Mutating an antibody Fv against a carrier domain-containing protein

The target is a carrier domain-containing protein from Streptomycetaceae.

Target sequence: MNGRELLAQCVSAPGVLDSLTDDQDLREAGLNSGEIVLAVMRLEERLGRALDDDEIASVTTIAGIDALLRPAGGPTADTQDAA

Starting Fv and first template, numbered sequentially along each chain: VH: EVQLVESGGGLVQPGGSLRLSCAASGFSVSKASMNWVRQAPGKGLEWVGEIKSKKDGSTTHYAESVKGRFTISRDDSKNSLYLQMNSLKTEDTAVYYCARRLTVPMEPDFSIYLLYPWGQGTTVTVSS VL: DIVMTQTPLSLSVTPGQPASISCKSSQSLLNSYGYTGLNWVLQKPGQSPQRLIYEVSNRYSGVPDRFSGSGSGTDFTLKISRVEAEDVGVYYCMQEQDPATFGQGTKLEIK

All structures and binding outcomes here are computed predictions, not measurements.

Problem: Step 1 combines VH p.Arg100Ser, VL p.Tyr60Phe and VL p.Ser61Thr. In CDR-H3, Arg100 forms a salt bridge with target Glu44 and a hydrogen bond to the backbone of target Leu51. In CDR-L2, Tyr60 rests on target Met41, and Ser61 grazes the same helix. What happens?

Solution: The modelled interface deteriorates sharply, and the template stays. No reliable pose emerges. Losing the salt bridge is a plausible cause, but the three mutations cannot be separated here.

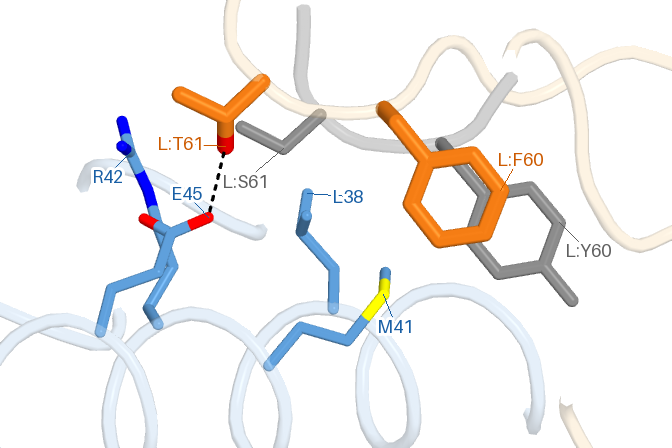
VL p.Ser61Thr and p.Tyr60Phe, with old side chains gray, new ones orange, and target Leu38, Met41, Arg42 and Glu45 blue. Throughout, dashed lines are the polar contacts of just the one model drawn; a bond that most other predictions lack is treated as absent in the text.

Problem: VH Leu114, in CDR-H3, only brushes target Val37. What does p.Leu114Ile do in step 2?

Solution: Predicted affinity is essentially unchanged, so the mutation is not kept. Ile114 sits more firmly against target Val37, but exchanging similar hydrophobic side chains apparently offers little.

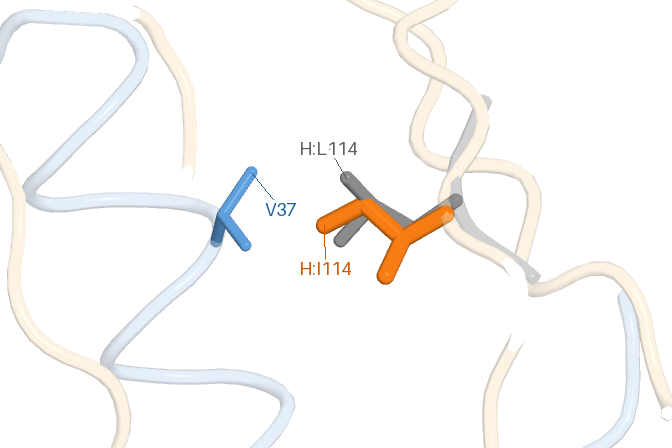
VH p.Leu114Ile beside target Val37.

Problem: Step 3 makes VH p.Arg100Tyr, p.Glu107Ser and p.Ile112Val, all in CDR-H3. Arg100 pairs with target Glu44, Glu107 skims target Arg27, and Ile112 lies against target Val37. How does the combination fare?

Solution: It is disfavored by the calculation and dropped. The Fv cannot be placed with confidence. Removing the charge at VH 100 or shortening VH 112 could weaken the contacts, though no single mutation can be blamed.

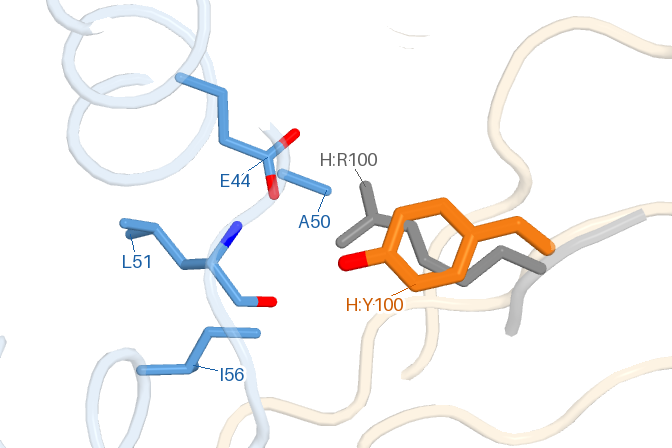
VH p.Arg100Tyr overlaid on the template's pose, with target Glu44, Ala50, Leu51 and Ile56.

Problem: VH Leu102, in CDR-H3, makes a hydrophobic contact with target Ile56. What follows from p.Leu102Ser in step 4?

Solution: The mutation is expected to reduce affinity, and leucine stays. The new pose is uncertain, but serine is probably too small and polar to cover this nonpolar surface.

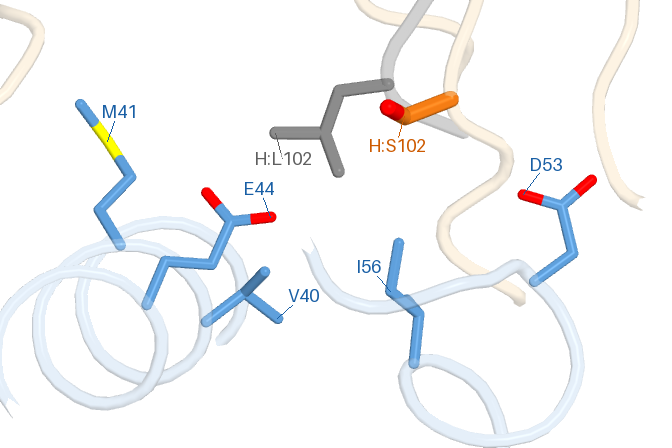
VH p.Leu102Ser among target Val40, Met41, Glu44, Asp53 and Ile56.

Problem: Step 5 is VH p.Val104Arg. This CDR-H3 valine nestles against target Val37, Val40 and Ile56. How does the calculation respond?

Solution: It strongly disfavors arginine, leaving the template as it is. No dependable binding geometry is found. A long, charged side chain likely fits poorly among these aliphatic residues and is costly to bury.

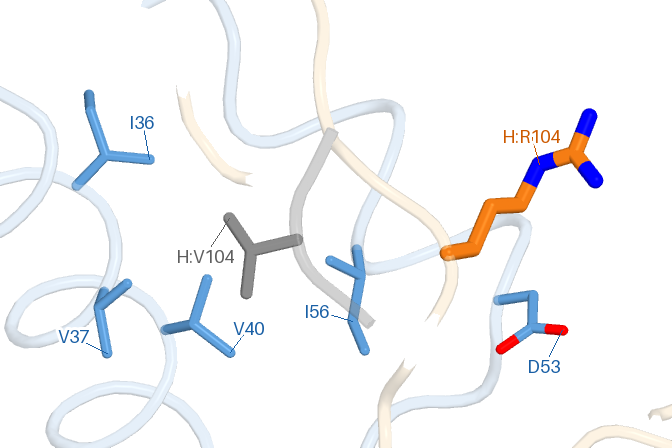
VH p.Val104Arg overlaid on the template's pose, with target Ile36, Val37, Val40, Asp53 and Ile56.

Problem: Step 6 joins VH p.Met106Ile and p.Asp109Thr in CDR-H3 with VL p.Asn58Asp in CDR-L2. Met106 touches target Ser33 and Ile36, and its backbone hydrogen-bonds to target Arg27. Asp109 has no lasting contact, while Asn58 grazes target Gly34. What is the result?

Solution: The modelled interface is about as good as before, and none is kept. VH Ile106 loses the packing but retains the backbone bond, VH Thr109 remains unengaged, and VL Asp58 brushes target Asn32 and Gly34. These side chains may matter little, or their effects may cancel.

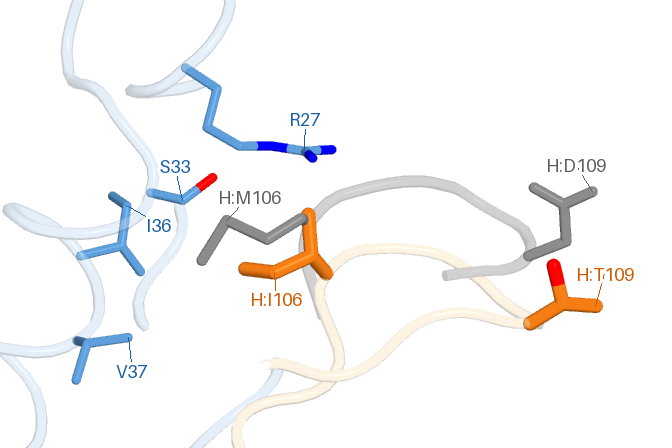
VH p.Met106Ile and p.Asp109Thr with target Arg27, Ser33, Ile36 and Val37.

Problem: VL Pro99, in CDR-L3, makes no persistent contact with the target. What does p.Pro99His bring in step 7?

Solution: The modelled interface improves greatly, and this design becomes the template. His99 has no stable target contact either, yet VH Ile112, Leu114 and Tyr116 gain packing against target Ser33, Val37 and Met41, respectively. Replacing the rigid proline may let CDR-H3 settle differently, though the contacts do not establish how.

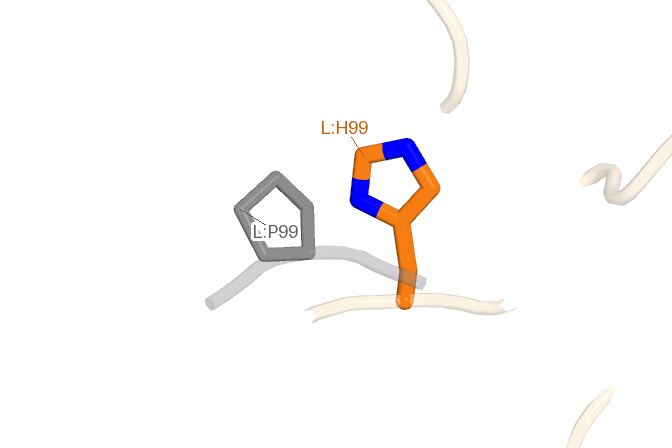
VL p.Pro99His, with no target residue near enough to draw.

Problem: Step 8 tries VL p.Tyr60Phe alone, removing the hydroxyl from the ring that lies on target Met41. What is the effect?

Solution: The calculation has no clear preference, so tyrosine remains. Phe60 keeps the contact, suggesting that the hydroxyl is dispensable. Elsewhere, VH Leu114 loses its packing on target Val37 and VL Glu55 its bond to target Ser33, while VH Lys31 meets target Asp52.

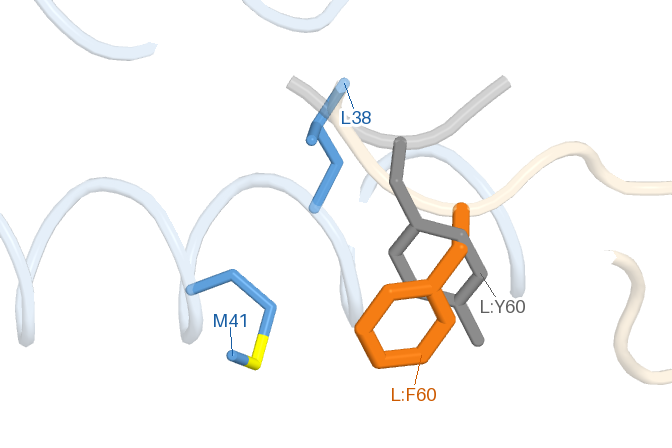
VL p.Tyr60Phe beside target Leu38 and Met41.

Problem: Step 9 introduces VH p.Phe27Val, VH p.Tyr113Ser and VL p.Leu30Val. Phe27, in CDR-H1, leans on Ala50 in a target loop. Neither Tyr113 in CDR-H3 nor Leu30 in CDR-L1 steadily touches the target. How do three smaller side chains fare?

Solution: Together they are expected to enhance affinity, and all three enter the template. Val27 still meets target Ala50, the other two stay unengaged, and VH Lys55 gains a salt bridge with target Asp53. The Fv loops may have shifted, but no one mutation can take the credit.

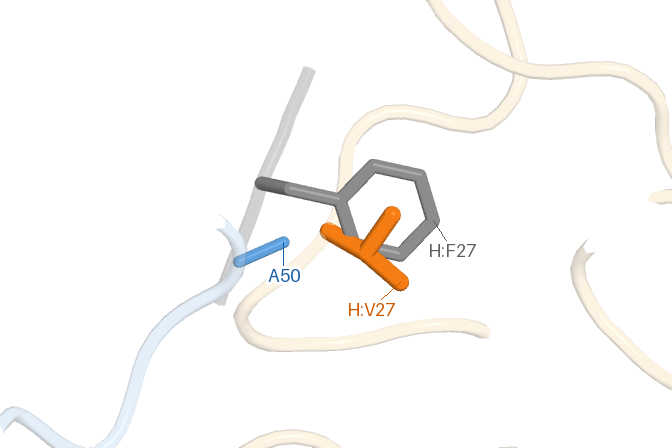
VH p.Phe27Val next to target Ala50.

Problem: Step 10 makes VH p.Gly26Pro in CDR-H1, with VL p.Glu55Arg and p.Ser61Asn in CDR-L2. Gly26 shares a backbone-to-backbone hydrogen bond with target Ala50, Glu55 skims target Ser33, and Ser61 now bonds to the backbone of target Gln9. What is predicted?

Solution: The set is heavily disfavored and discarded. VL Arg55 hydrogen-bonds to target Ser33, but both bonds to the target's backbone vanish: VH Pro26 instead rests on target Arg49, and VL Asn61 just reaches target Leu38. VH Ile112 also loses target Val37. These losses may explain the outcome, and proline, which lacks an amide hydrogen and restricts the backbone, is one suspect.

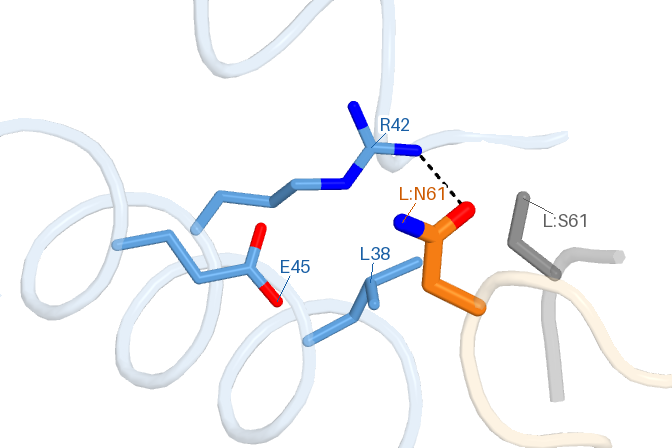
VL p.Ser61Asn near target Leu38, Arg42 and Glu45, with the template overlaid on the new pose.

Problem: Step 11 applies VH p.Arg100Tyr by itself, replacing the salt-bridge partner of target Glu44. How does tyrosine compare?

Solution: The modelled interface deteriorates, so arginine is retained. Tyr100 hydrogen-bonds to target Glu44 and touches target Ala50, while VL Ser61 replaces VH Tyr116 in bonding to target Glu45. A neutral hydrogen bond probably cannot make up for the charge pair.

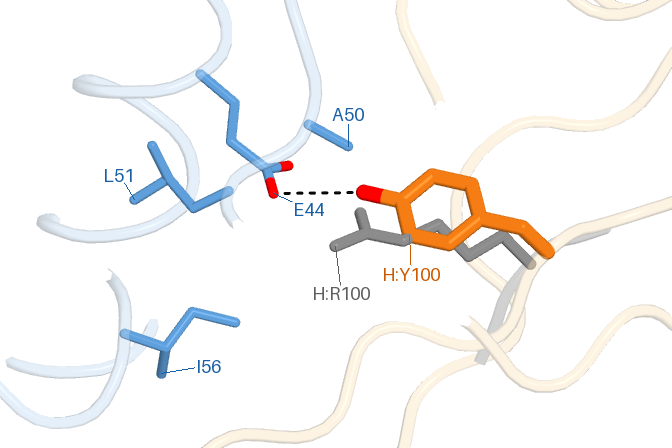
VH p.Arg100Tyr with target Glu44, Ala50, Leu51 and Ile56.

Problem: Step 12 combines the reversion VH p.Val27Phe with VH p.Val104Ile and VL p.Tyr60Phe. Val27 touches target Ala50, Val104 meets target Val37, Val40 and Ile56, and Tyr60 now lies on target Leu38. What comes of this?

Solution: Predicted affinity falls, and the template stands. Both VH positions keep their partners, and VL Phe60 moves to target Met41, so the contacts offer no clear explanation. Extra bulk at either VH position may be responsible.

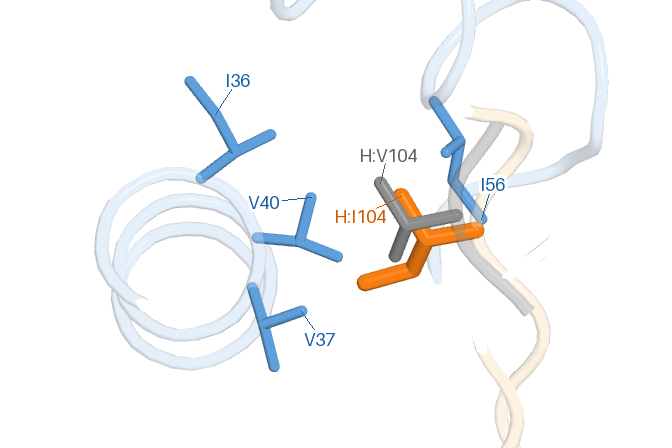
VH p.Val104Ile among target Ile36, Val37, Val40 and Ile56.

Problem: In step 13, VL p.Tyr60Asp swaps the ring on target Leu38 for a short acidic side chain. What results?

Solution: The calculation rates the two designs about equally, and the mutation is not adopted. VL Asp60 and framework Tyr54 now contact target Met41, while VH Tyr116 loses target Met41 and Glu45. Gains and losses may balance.

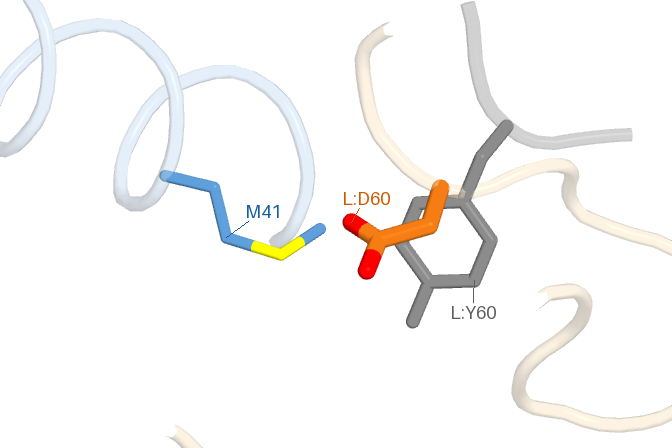
VL p.Tyr60Asp beside target Met41, with the template overlaid on the new pose.

Problem: Step 14 isolates VH p.Met106Ile. The methionine touches target Ser33 and Ile36 and bonds through its backbone to target Arg27. What does a branched side chain do?

Solution: Expected affinity holds level, and methionine stays. Ile106 gives up target Ile36 but keeps the other contacts. The backbone bond, which either residue can make, may matter more than side-chain shape.

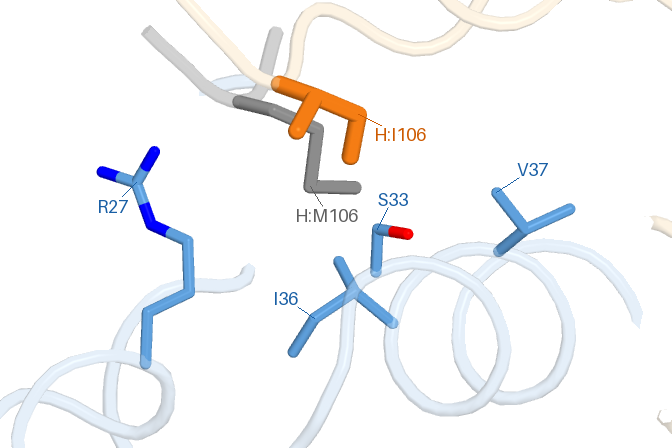
VH p.Met106Ile with target Arg27, Ser33, Ile36 and Val37.

Problem: Step 15 is VL p.Tyr60Thr, putting a small polar residue where tyrosine meets target Leu38. How does it fare?

Solution: The modelled interface neither improves nor deteriorates appreciably, and the template is unchanged. Thr60 rests against target Met41, again suggesting that this position needs no ring.

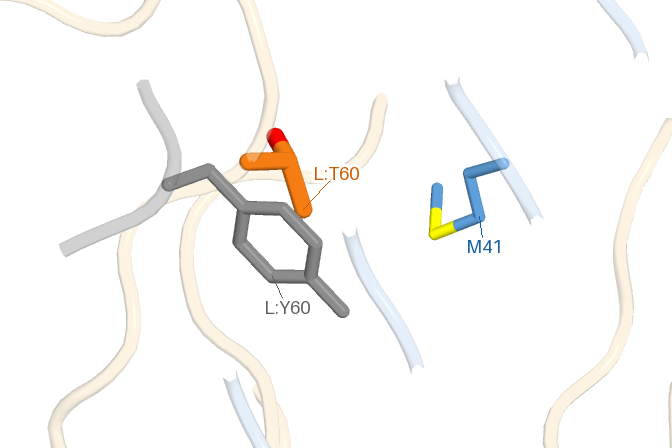
VL p.Tyr60Thr beside target Met41, with the template overlaid on the new pose.

The best design is the template from step 9, carrying VH p.Phe27Val, VH p.Tyr113Ser, VL p.Leu30Val and VL p.Pro99His. The calculation strongly favors it over the starting Fv and predicts its interface with confidence.

Final sequence: VH: EVQLVESGGGLVQPGGSLRLSCAASGVSVSKASMNWVRQAPGKGLEWVGEIKSKKDGSTTHYAESVKGRFTISRDDSKNSLYLQMNSLKTEDTAVYYCARRLTVPMEPDFSISLLYPWGQGTTVTVSS VL: DIVMTQTPLSLSVTPGQPASISCKSSQSLVNSYGYTGLNWVLQKPGQSPQRLIYEVSNRYSGVPDRFSGSGSGTDFTLKISRVEAEDVGVYYCMQEQDHATFGQGTKLEIK

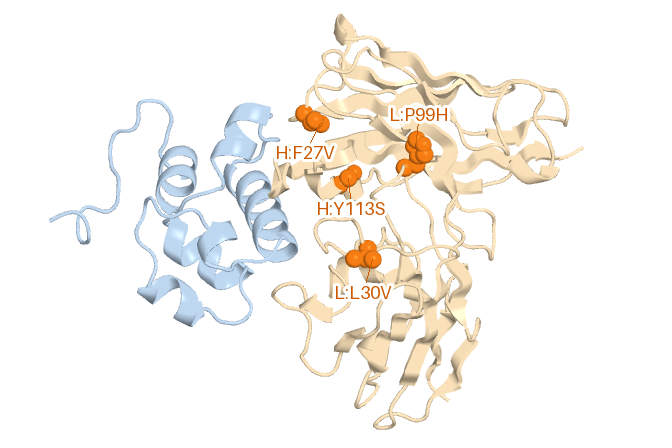
The whole final complex, with the target pale blue, the Fv pale orange, and side chains that differ from the start as orange spheres.

Against this target, the predictions favor a CDR-H3 that covers target Val37, Val40 and Ile56 with aliphatic side chains, here VH Leu102, Val104, Ile112 and Leu114. Beside that patch, they prefer positively charged VH Arg100 opposite target Glu44. Supporting contacts come from VH Tyr116 on target Met41 and Glu45, VH Lys55 at target Asp53, and the backbones of VH Gly26 and Met106, bonded to target Ala50 and Arg27.

The predictions also favor histidine at VL 99, away from the target, and the smaller residues at VH 27, VH 113 and VL 30 as a group. VL 60 tolerates aromatic, acidic or small polar side chains, and VH 106 and 114 accept isoleucine. The calculations argue against a small polar residue at VH 102, a long charged one at VH 104, removing the charge at VH 100 and, less certainly, disrupting the hydrogen bonds to the target's backbone.